# Side-chain substitutions in a nanobody against a CRM domain-containing protein

The target was a CRM domain-containing protein from Eubacteriales.

Target sequence: MNDASTRGLKGKHKRFLRAMGSGIDPIIQIGKGALAPNVIKQIDDALEARELIKIRVLNNCAEEIDRIAERVASATDAHLIQLIGHVILLYRPSKTKPQIELPN

Starting nanobody, numbered sequentially along the chain: QVQLVESGGGLVQAGGSLRLSCAASRSTFTILAMGWYRQAPGKQRELVADIYSDGFTAYADSVKGRFTIARDNAKNTAYLQMNSLKPEDTAVYYCNAIYQGGGVEELWGQGTQVTVSS

A model of the two together, with the target as the first chain:
Amino acid sequence: MNDASTRGLKGKHKRFLRAMGSGIDPIIQIGKGALAPNVIKQIDDALEARELIKIRVLNNCAEEIDRIAERVASATDAHLIQLIGHVILLYRPSKTKPQIELPN
Amino acid sequence: QVQLVESGGGLVQAGGSLRLSCAASRSTFTILAMGWYRQAPGKQRELVADIYSDGFTAYADSVKGRFTIARDNAKNTAYLQMNSLKPEDTAVYYCNAIYQGGGVEELWGQGTQVTVSS
Repeated sequence: MNDASTRGLKGKHKRFLRAMGSGIDPIIQIGKGALAPNVIKQIDDALEARELIKIRVLNNCAEEIDRIAERVASATDAHLIQLIGHVILLYRPSKTKPQIELPN
Repeated sequence: QVQLVESGGGLVQAGGSLRLSCAASRSTFTILAMGWYRQAPGKQRELVADIYSDGFTAYADSVKGRFTIARDNAKNTAYLQMNSLKPEDTAVYYCNAIYQGGGVEELWGQGTQVTVSS
């Protein structure tokens, strides 16, 4: 039952995180440079600090939105919670100070 | 404490329509999502439809095109319009809400019986 995409993250947990995400704004933008190393580092730091973040993919990014979403989730070892239009919602529990409590 | 008040169930002939409603009382809290699950006898509870505070909606494949979820933010009330009902839609329908109180919390309604006769 447990694989990497669902490691401890069930459908009800994704719904809960999506609900939390409905109230937040994107804090990182991906543009022409796509997922350059400094952008990946920025996202990784944001995930550790906030656990749940939104990323906006700008129109000047040539890479397909579905592909970007898959690549960023893989590169940061994060769960892809939602992709709507050009906005990606990612979740990764903090290694040092987890704050988000998922329902049982 | 938020409470959910459900209404709108009943008995209807196949092909008919029903509208369920779910009102979240004591609405000083932000309601992040509202939706319905259903459970038929001998089956597991399944998601039917969700609506989130940003307007995003999600539906089970079995109800897409027939059911529509909507939300009145002023009344903290969600509505599920169920059209073209089939006997397979017979179930107890449970309203569910996720809200921001002291933390993010989940709440279930008592359930409303929907029975679709052939």

All structures and changes in binding were predicted by computation, and none was checked by measurement.

## 1. Ala33Gly and Gly35Arg

The starting design was the first reference. Ala33Gly and Gly35Arg altered CDR1 residues that lightly touched the target's Arg15, with Ala33 also grazing its Ala19. The mutant ranked far worse, and no reliable pose emerged. An added arginine may have crowded and repelled Arg15, although the effect of Gly33 could not be separated.

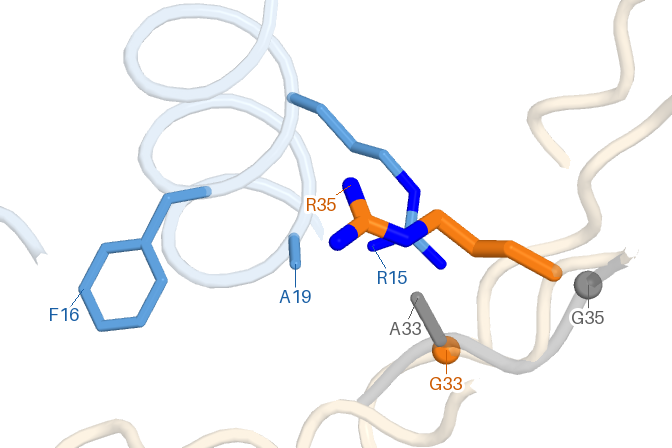
Gly35Arg and Ala33Gly overlaid on the reference pose near Arg15, Phe16 and Ala19, with old side chains gray, new ones orange and target residues blue. Throughout, dashed lines are the polar contacts of just the one model drawn; the text counts only contacts that most of the models share.

## 2. Ser53Tyr and Val104Lys

Ser53Tyr replaced a CDR2 hydrogen bond partner of the target's Ser22, and Val104Lys a CDR3 residue resting on its Phe16 and Met20. Predicted binding was essentially unchanged, and the reference was retained. Tyr53 packed against Ser22, while Lys104 only brushed the target's Phe16, Glu101 and Asn104. Neither original contact appeared indispensable.

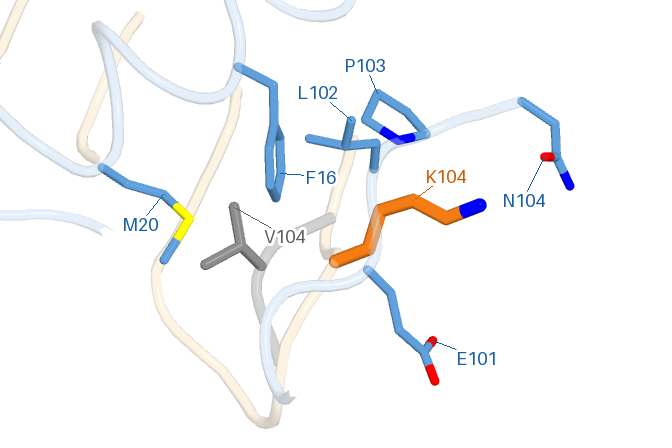
Val104Lys beside the target's Phe16, Met20 and residues Glu101 to Asn104.

## 3. Tyr52Phe and Ile98Trp

Tyr52Phe removed the hydroxyl from a CDR2 ring lying on the target's Arg18 and Ala19. Ile98Trp enlarged a CDR3 residue seated against its Arg15, Phe16 and Ala19. Computed binding went down sharply, leaving no dependable pose. Tryptophan may have been too large for that space on the target helix.

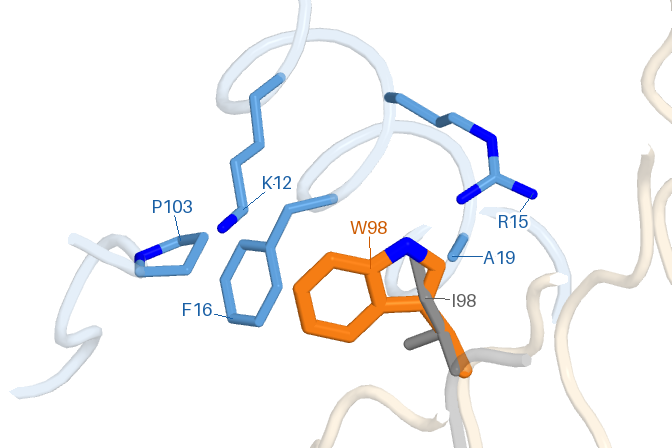
Ile98Trp among the target's Lys12, Arg15, Phe16, Ala19 and Pro103.

## 4. Thr30Ser and Tyr52Phe

Tyr52Phe, again at the contact with Arg18 and Ala19, was paired with Thr30Ser at a CDR1 position lacking any persistent contact. This mutant ranked level with the reference and was not adopted. Ser30 stayed clear of the target, and Phe52 covered its Arg15, Arg18 and Ala19. The hydroxyl thus seemed dispensable, implicating Trp98 in the previous result.

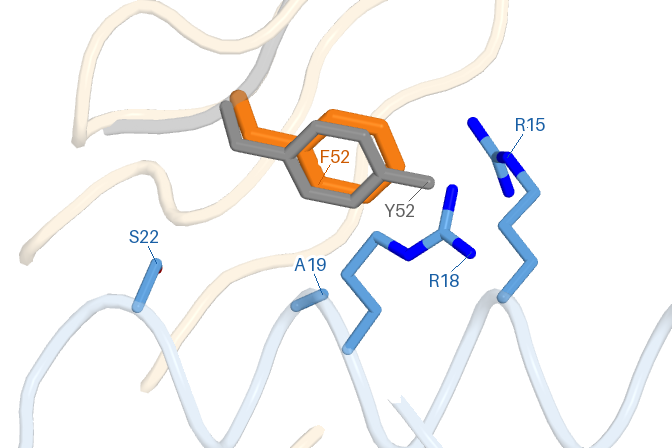
Tyr52Phe with the target's Arg15, Arg18, Ala19 and Ser22.

## 5. Met34Gln and Tyr52Trp

Met34Gln changed a CDR1 residue that grazed the target's Arg15, and Tyr52Trp widened the ring over Arg18 and Ala19. The mutant was predicted to bind far worse and could not be placed with confidence. Residue 34 usually faces the nanobody core, so glutamine may have unsettled the fold, or the indole may have fitted poorly.

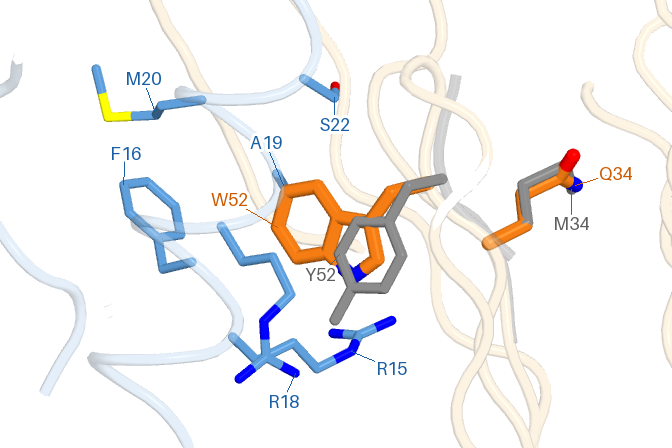
Tyr52Trp and Met34Gln overlaid on the reference pose near the target's Arg15, Arg18 and Ala19.

## 6. Ala33Gln and Met34Trp

Ala33Gln and Met34Trp enlarged neighboring residues at the margin of the target's Arg15 and, for Ala33, its Ala19. Predicted binding was greatly reduced, with no credible complex. The slight original contacts explained little, though there may have been no room for the added bulk.

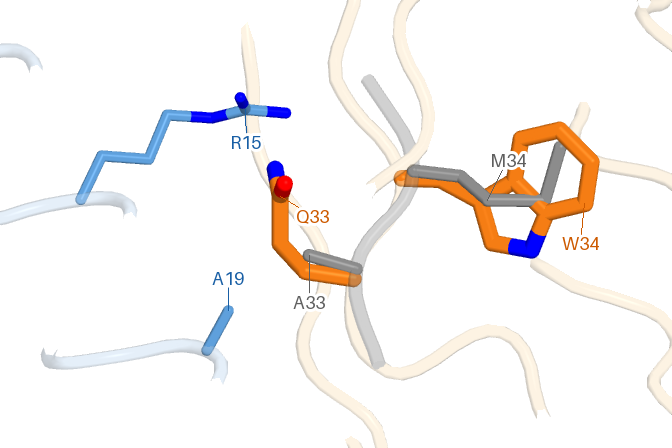
Ala33Gln and Met34Trp superimposed on the reference pose beside the target's Arg15 and Ala19.

## 7. Leu32Ala and Gly35Met

Leu32Ala shortened the CDR1 side chain packed against the target's Ala19, while Gly35Met added one at the edge of Arg15. The pair ranked far lower, and its placement was uncertain. Lost hydrophobic cover on Ala19 or crowding of Arg15 could each account for this.

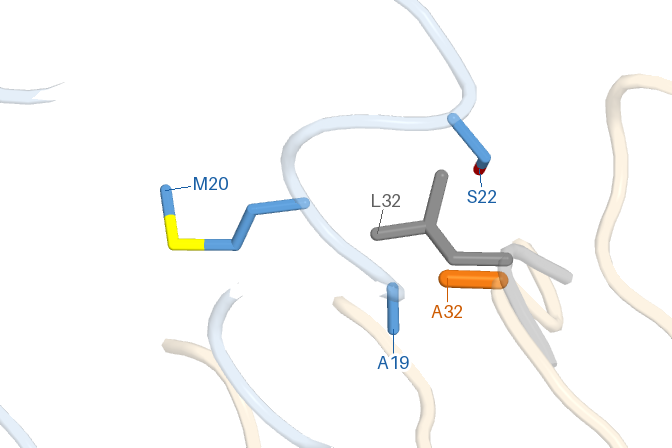
Leu32Ala next to the target's Ala19, Met20 and Ser22.

## 8. Ile98Tyr and Val104Phe

Ile98Tyr and Val104Phe introduced rings where Ile98 had met the target's Arg15, Phe16 and Ala19, and Val104 its Phe16 and Met20. Computed binding went down. Both rings kept those partners and Phe104 also reached Ala19, but the binder's Glu106 lost its salt bridge to Arg15. The extra bulk may have shifted CDR3 into a less comfortable fit.

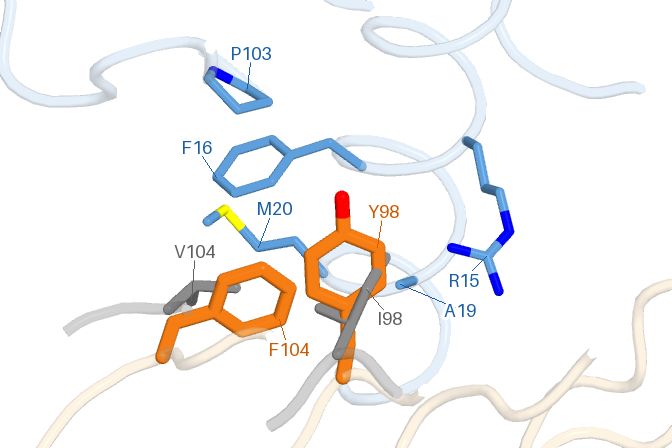
Ile98Tyr and Val104Phe against the target's Arg15, Phe16, Ala19, Met20 and Pro103.

## 9. Leu32Trp and Tyr52Asp

Leu32Trp enlarged the residue on the target's Ala19, and Tyr52Asp exchanged the ring on Arg18 and Ala19 for a short acid. The mutant ranked far worse and had no convincing pose. Despite the nearby arginines, aspartate was probably a poor cover for the nonpolar Ala19, although Trp32 may also have clashed.

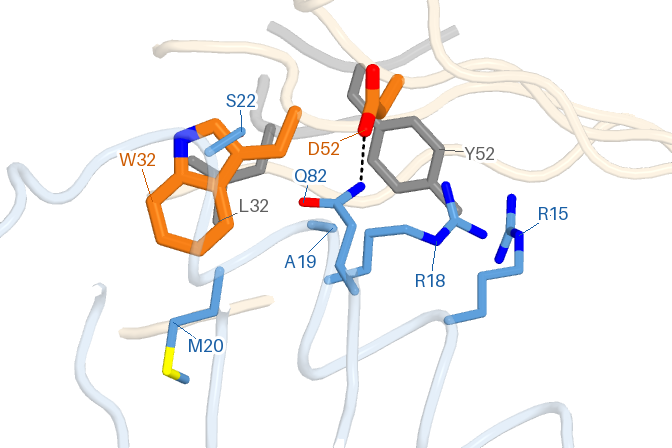
Tyr52Asp and Leu32Trp near the target's Arg15, Arg18, Ala19 and Ser22.

## 10. Val104Ser and Glu106Gly

Val104Ser made the contact with the target's Phe16 and Met20 smaller and polar, and Glu106Gly removed a CDR3 salt bridge to Arg15. Predicted binding was improved, and this mutant became the reference.

Ser104 lay against Phe16 and Pro103 and hydrogen bonded to the backbone of the target's Glu101, while Gly106 made no lasting contact. The binder's Glu105 now packed on Pro103 and hydrogen bonded to the backbone of the target's Asn104, and the binder's Asn96 gained a backbone hydrogen bond to Arg15. Glycine may have freed CDR3 to settle against the target's C-terminal tail, but neither substitution was tested alone.

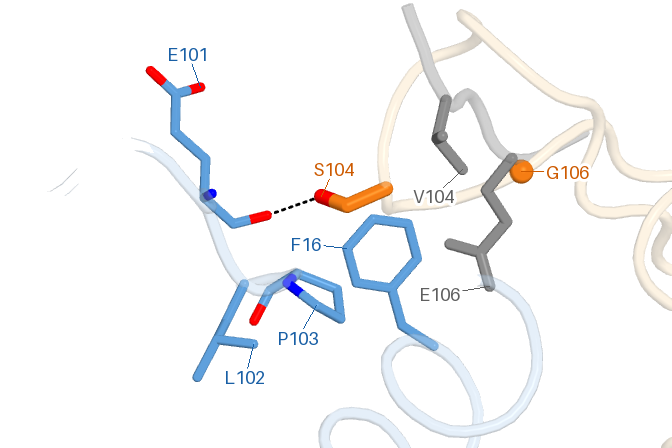
Val104Ser and Glu106Gly, with the old binder overlaid on the new pose, near the target's Phe16, Glu101, Leu102 and Pro103.

## 11. Phe56Tyr and Asn96Tyr

Phe56Tyr added a hydroxyl to the CDR2 ring between the target's Arg18 and the strand residue Ile84. Asn96Tyr replaced a CDR3 residue hydrogen bonded to Arg15. Against the new reference, computed binding fell steeply and no trustworthy pose remained. The more drastic change, at position 96, was the likelier cause.

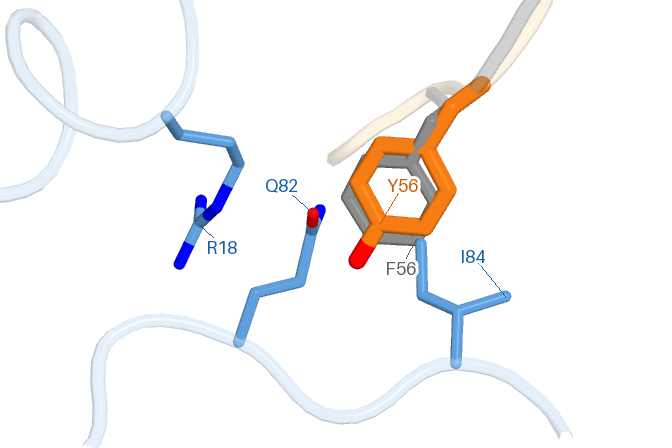
Phe56Tyr overlaid on the reference pose beside the target's Arg18, Gln82 and Ile84.

## 12. Tyr52Trp and Asp54Ser

Tyr52Trp enlarged the ring on the target's Arg15, Arg18 and Ala19, and Asp54Ser trimmed a CDR2 residue leaning on Ser22. The mutant ranked far lower, without a well-defined complex. Trp52 had now given this result with different partners, suggesting that it was too wide for the site.

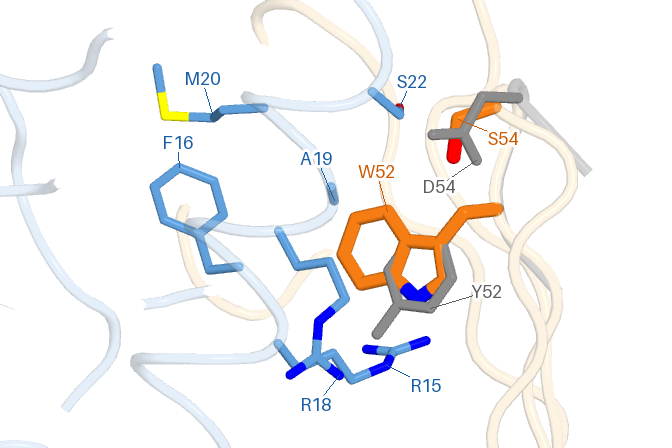
Tyr52Trp and Asp54Ser superimposed on the reference pose near the target's Arg15, Arg18, Ala19 and Ser22.

## 13. Tyr52Ile and Glu105Tyr

Tyr52Ile put a branched side chain at the same contact with Arg15, Arg18 and Ala19. Glu105Tyr changed the CDR3 residue engaging the target's Pro103 and Asn104. Much weaker binding was predicted, and the pose was unresolved. Isoleucine may have lacked the flat face needed to lie along the arginines, though Tyr105 could also have contributed.

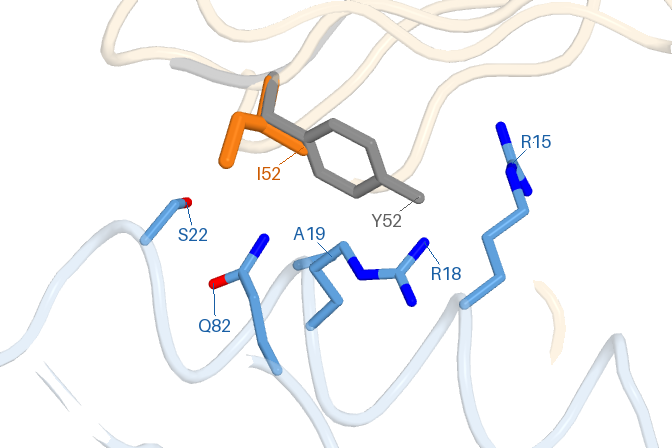
Tyr52Ile overlaid on the reference pose near the target's Arg15, Arg18 and Ala19.

## 14. Tyr52Asp and Asn96Gln

Tyr52Asp removed the ring from the target's Arg15, Arg18 and Ala19, while Asn96Gln lengthened the amide bonded to Arg15. Predicted binding was severely reduced, and no pose could be relied on. Lost aromatic packing, a misplaced amide or both may have been responsible.

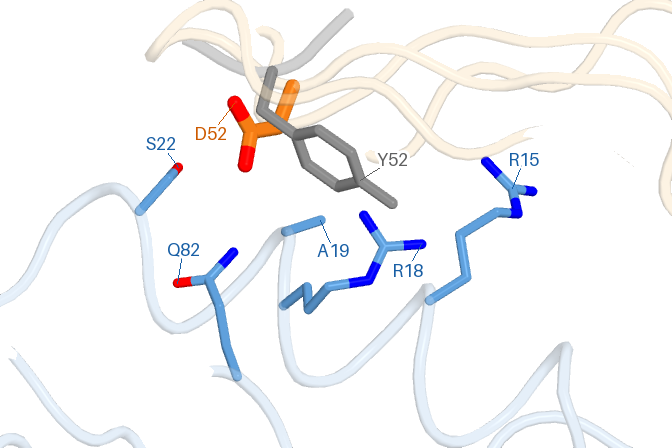
Tyr52Asp facing the target's Arg15, Arg18, Ala19 and Ser22.

## 15. Tyr52Phe and Ser104Ile

Tyr52Phe removed the hydroxyl from the ring on Arg15, Arg18 and Ala19. Ser104Ile replaced the residue touching the target's Phe16, Pro103 and Glu101 backbone. The mutant ranked better and was carried forward as the reference.

Phe52 kept the same partners. Ile104 gave up the hydrogen bond but packed against the target's Lys12, His13, Phe16 and Pro103. The binder's framework Tyr37 gained a hydrogen bond to Arg15, while its Glu105 lost hold of the tail. Since Tyr52Phe had seemed neutral earlier, better filling of the space between helix and tail by Ile104 was the likelier explanation.

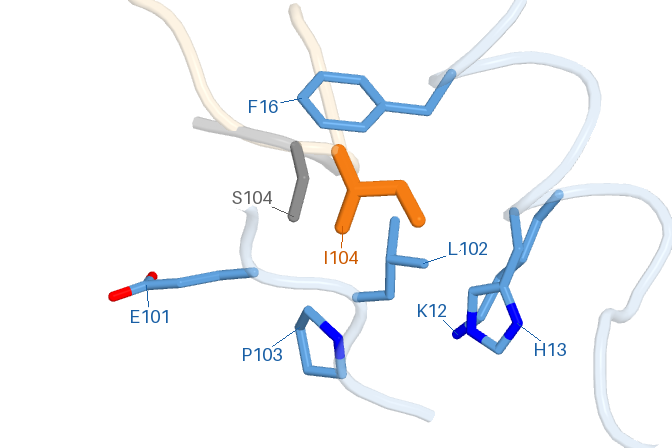
Ser104Ile among the target's Lys12, His13, Phe16, Glu101, Leu102 and Pro103.

## 16. Phe56Glu and Asn96Gly

Phe56Glu put an acid in place of the ring on the target's Arg18 and Ile84, and Asn96Gly deleted a side chain bonded to Arg15. Computed binding went down. The nanobody took a different pose, with Glu56 forming a salt bridge to the target's Arg67 and Gly96 just reaching its Pro37. Removing both anchors apparently released it from the original site.

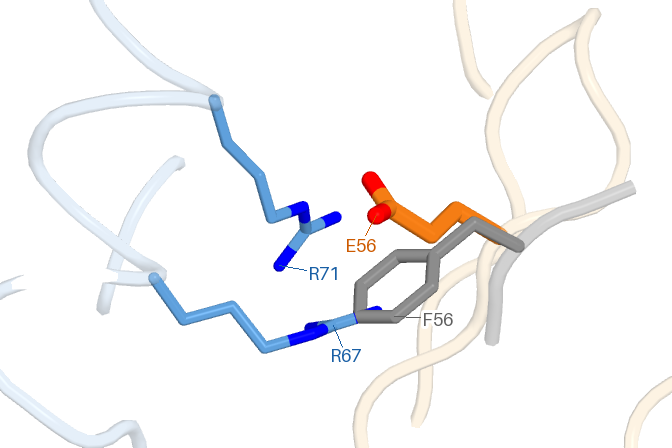
Phe56Glu, with the old binder overlaid on the new pose, near the target's Arg67 and Arg71.

## 17. Phe52Asp and Phe56Lys

Phe52Asp and Phe56Lys placed charges where rings had covered the target's Arg15, Arg18, Ala19 and Ile84. This combination ranked far worse and yielded no reliable arrangement. Aromatic packing was presumably lost, and Lys56 may also have repelled Arg18.

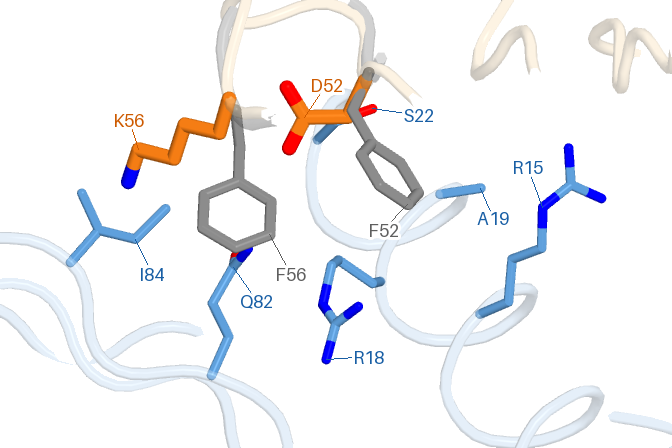
Phe52Asp and Phe56Lys overlaid on the reference pose near the target's Arg15, Arg18, Ala19 and Ile84.

## 18. Asn96Ile and Gly102Asn

Asn96Ile made a hydrogen bond partner of Arg15 nonpolar, and Gly102Asn changed a CDR3 glycine that skimmed the target's Phe16. The mutant was predicted to bind far worse, with no settled pose. Isoleucine could not supply a side-chain hydrogen bond, and losing the glycine may also have strained the loop.

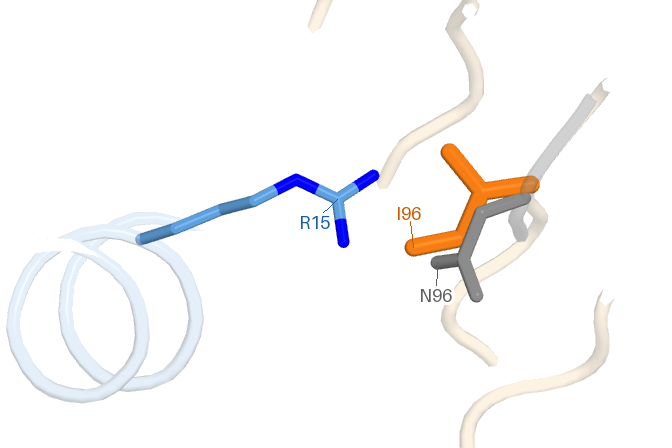
Asn96Ile superimposed on the reference pose beside the target's Arg15.

## The best design and what the target favors

Mutant 15 was the best design, differing from the start by Tyr52Phe, Val104Ile and Glu106Gly. It ranked far above the starting nanobody, and its predicted interface was of moderate confidence.

Final sequence: QVQLVESGGGLVQAGGSLRLSCAASRSTFTILAMGWYRQAPGKQRELVADIFSDGFTAYADSVKGRFTIARDNAKNTAYLQMNSLKPEDTAVYYCNAIYQGGGIEGLWGQGTQVTVSS

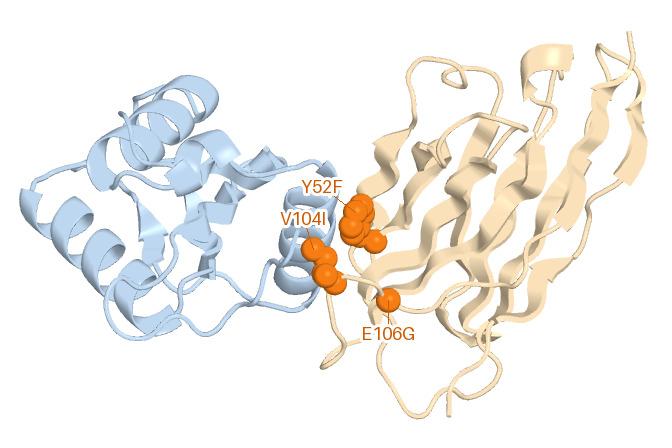
The final complex, with the target pale blue, the binder pale orange and side chains that differ from the start as orange spheres.

The predictions favored a binder that enclosed the target's Arg15 with a salt bridge from Asp50 and hydrogen bonds from Tyr37 and Asn96. Every mutant that replaced Asn96 ranked lower, whereas the Glu106 salt bridge was expendable. Along the same helix, they favored phenylalanine or tyrosine at binder position 52, Phe56 across the target's Arg18 and Ile84, and the medium aliphatic Leu32 and Ile98 around its Ala19 and Phe16. Position 104 was more tolerant, with the best design combining isoleucine there with Gly106. Ser53 and Asp54 met the target's Ser22, and position 53 appeared to accept tyrosine.

Because substitutions came in pairs, individual preferences remained inferences. The predictions argued against added bulk at binder positions 32 to 35, rings at 98, tryptophan, isoleucine or aspartate at 52, and charge at 56. Against this arginine-bearing helix, they favored well-fitted packing and precise hydrogen bonds over additional acidic side chains.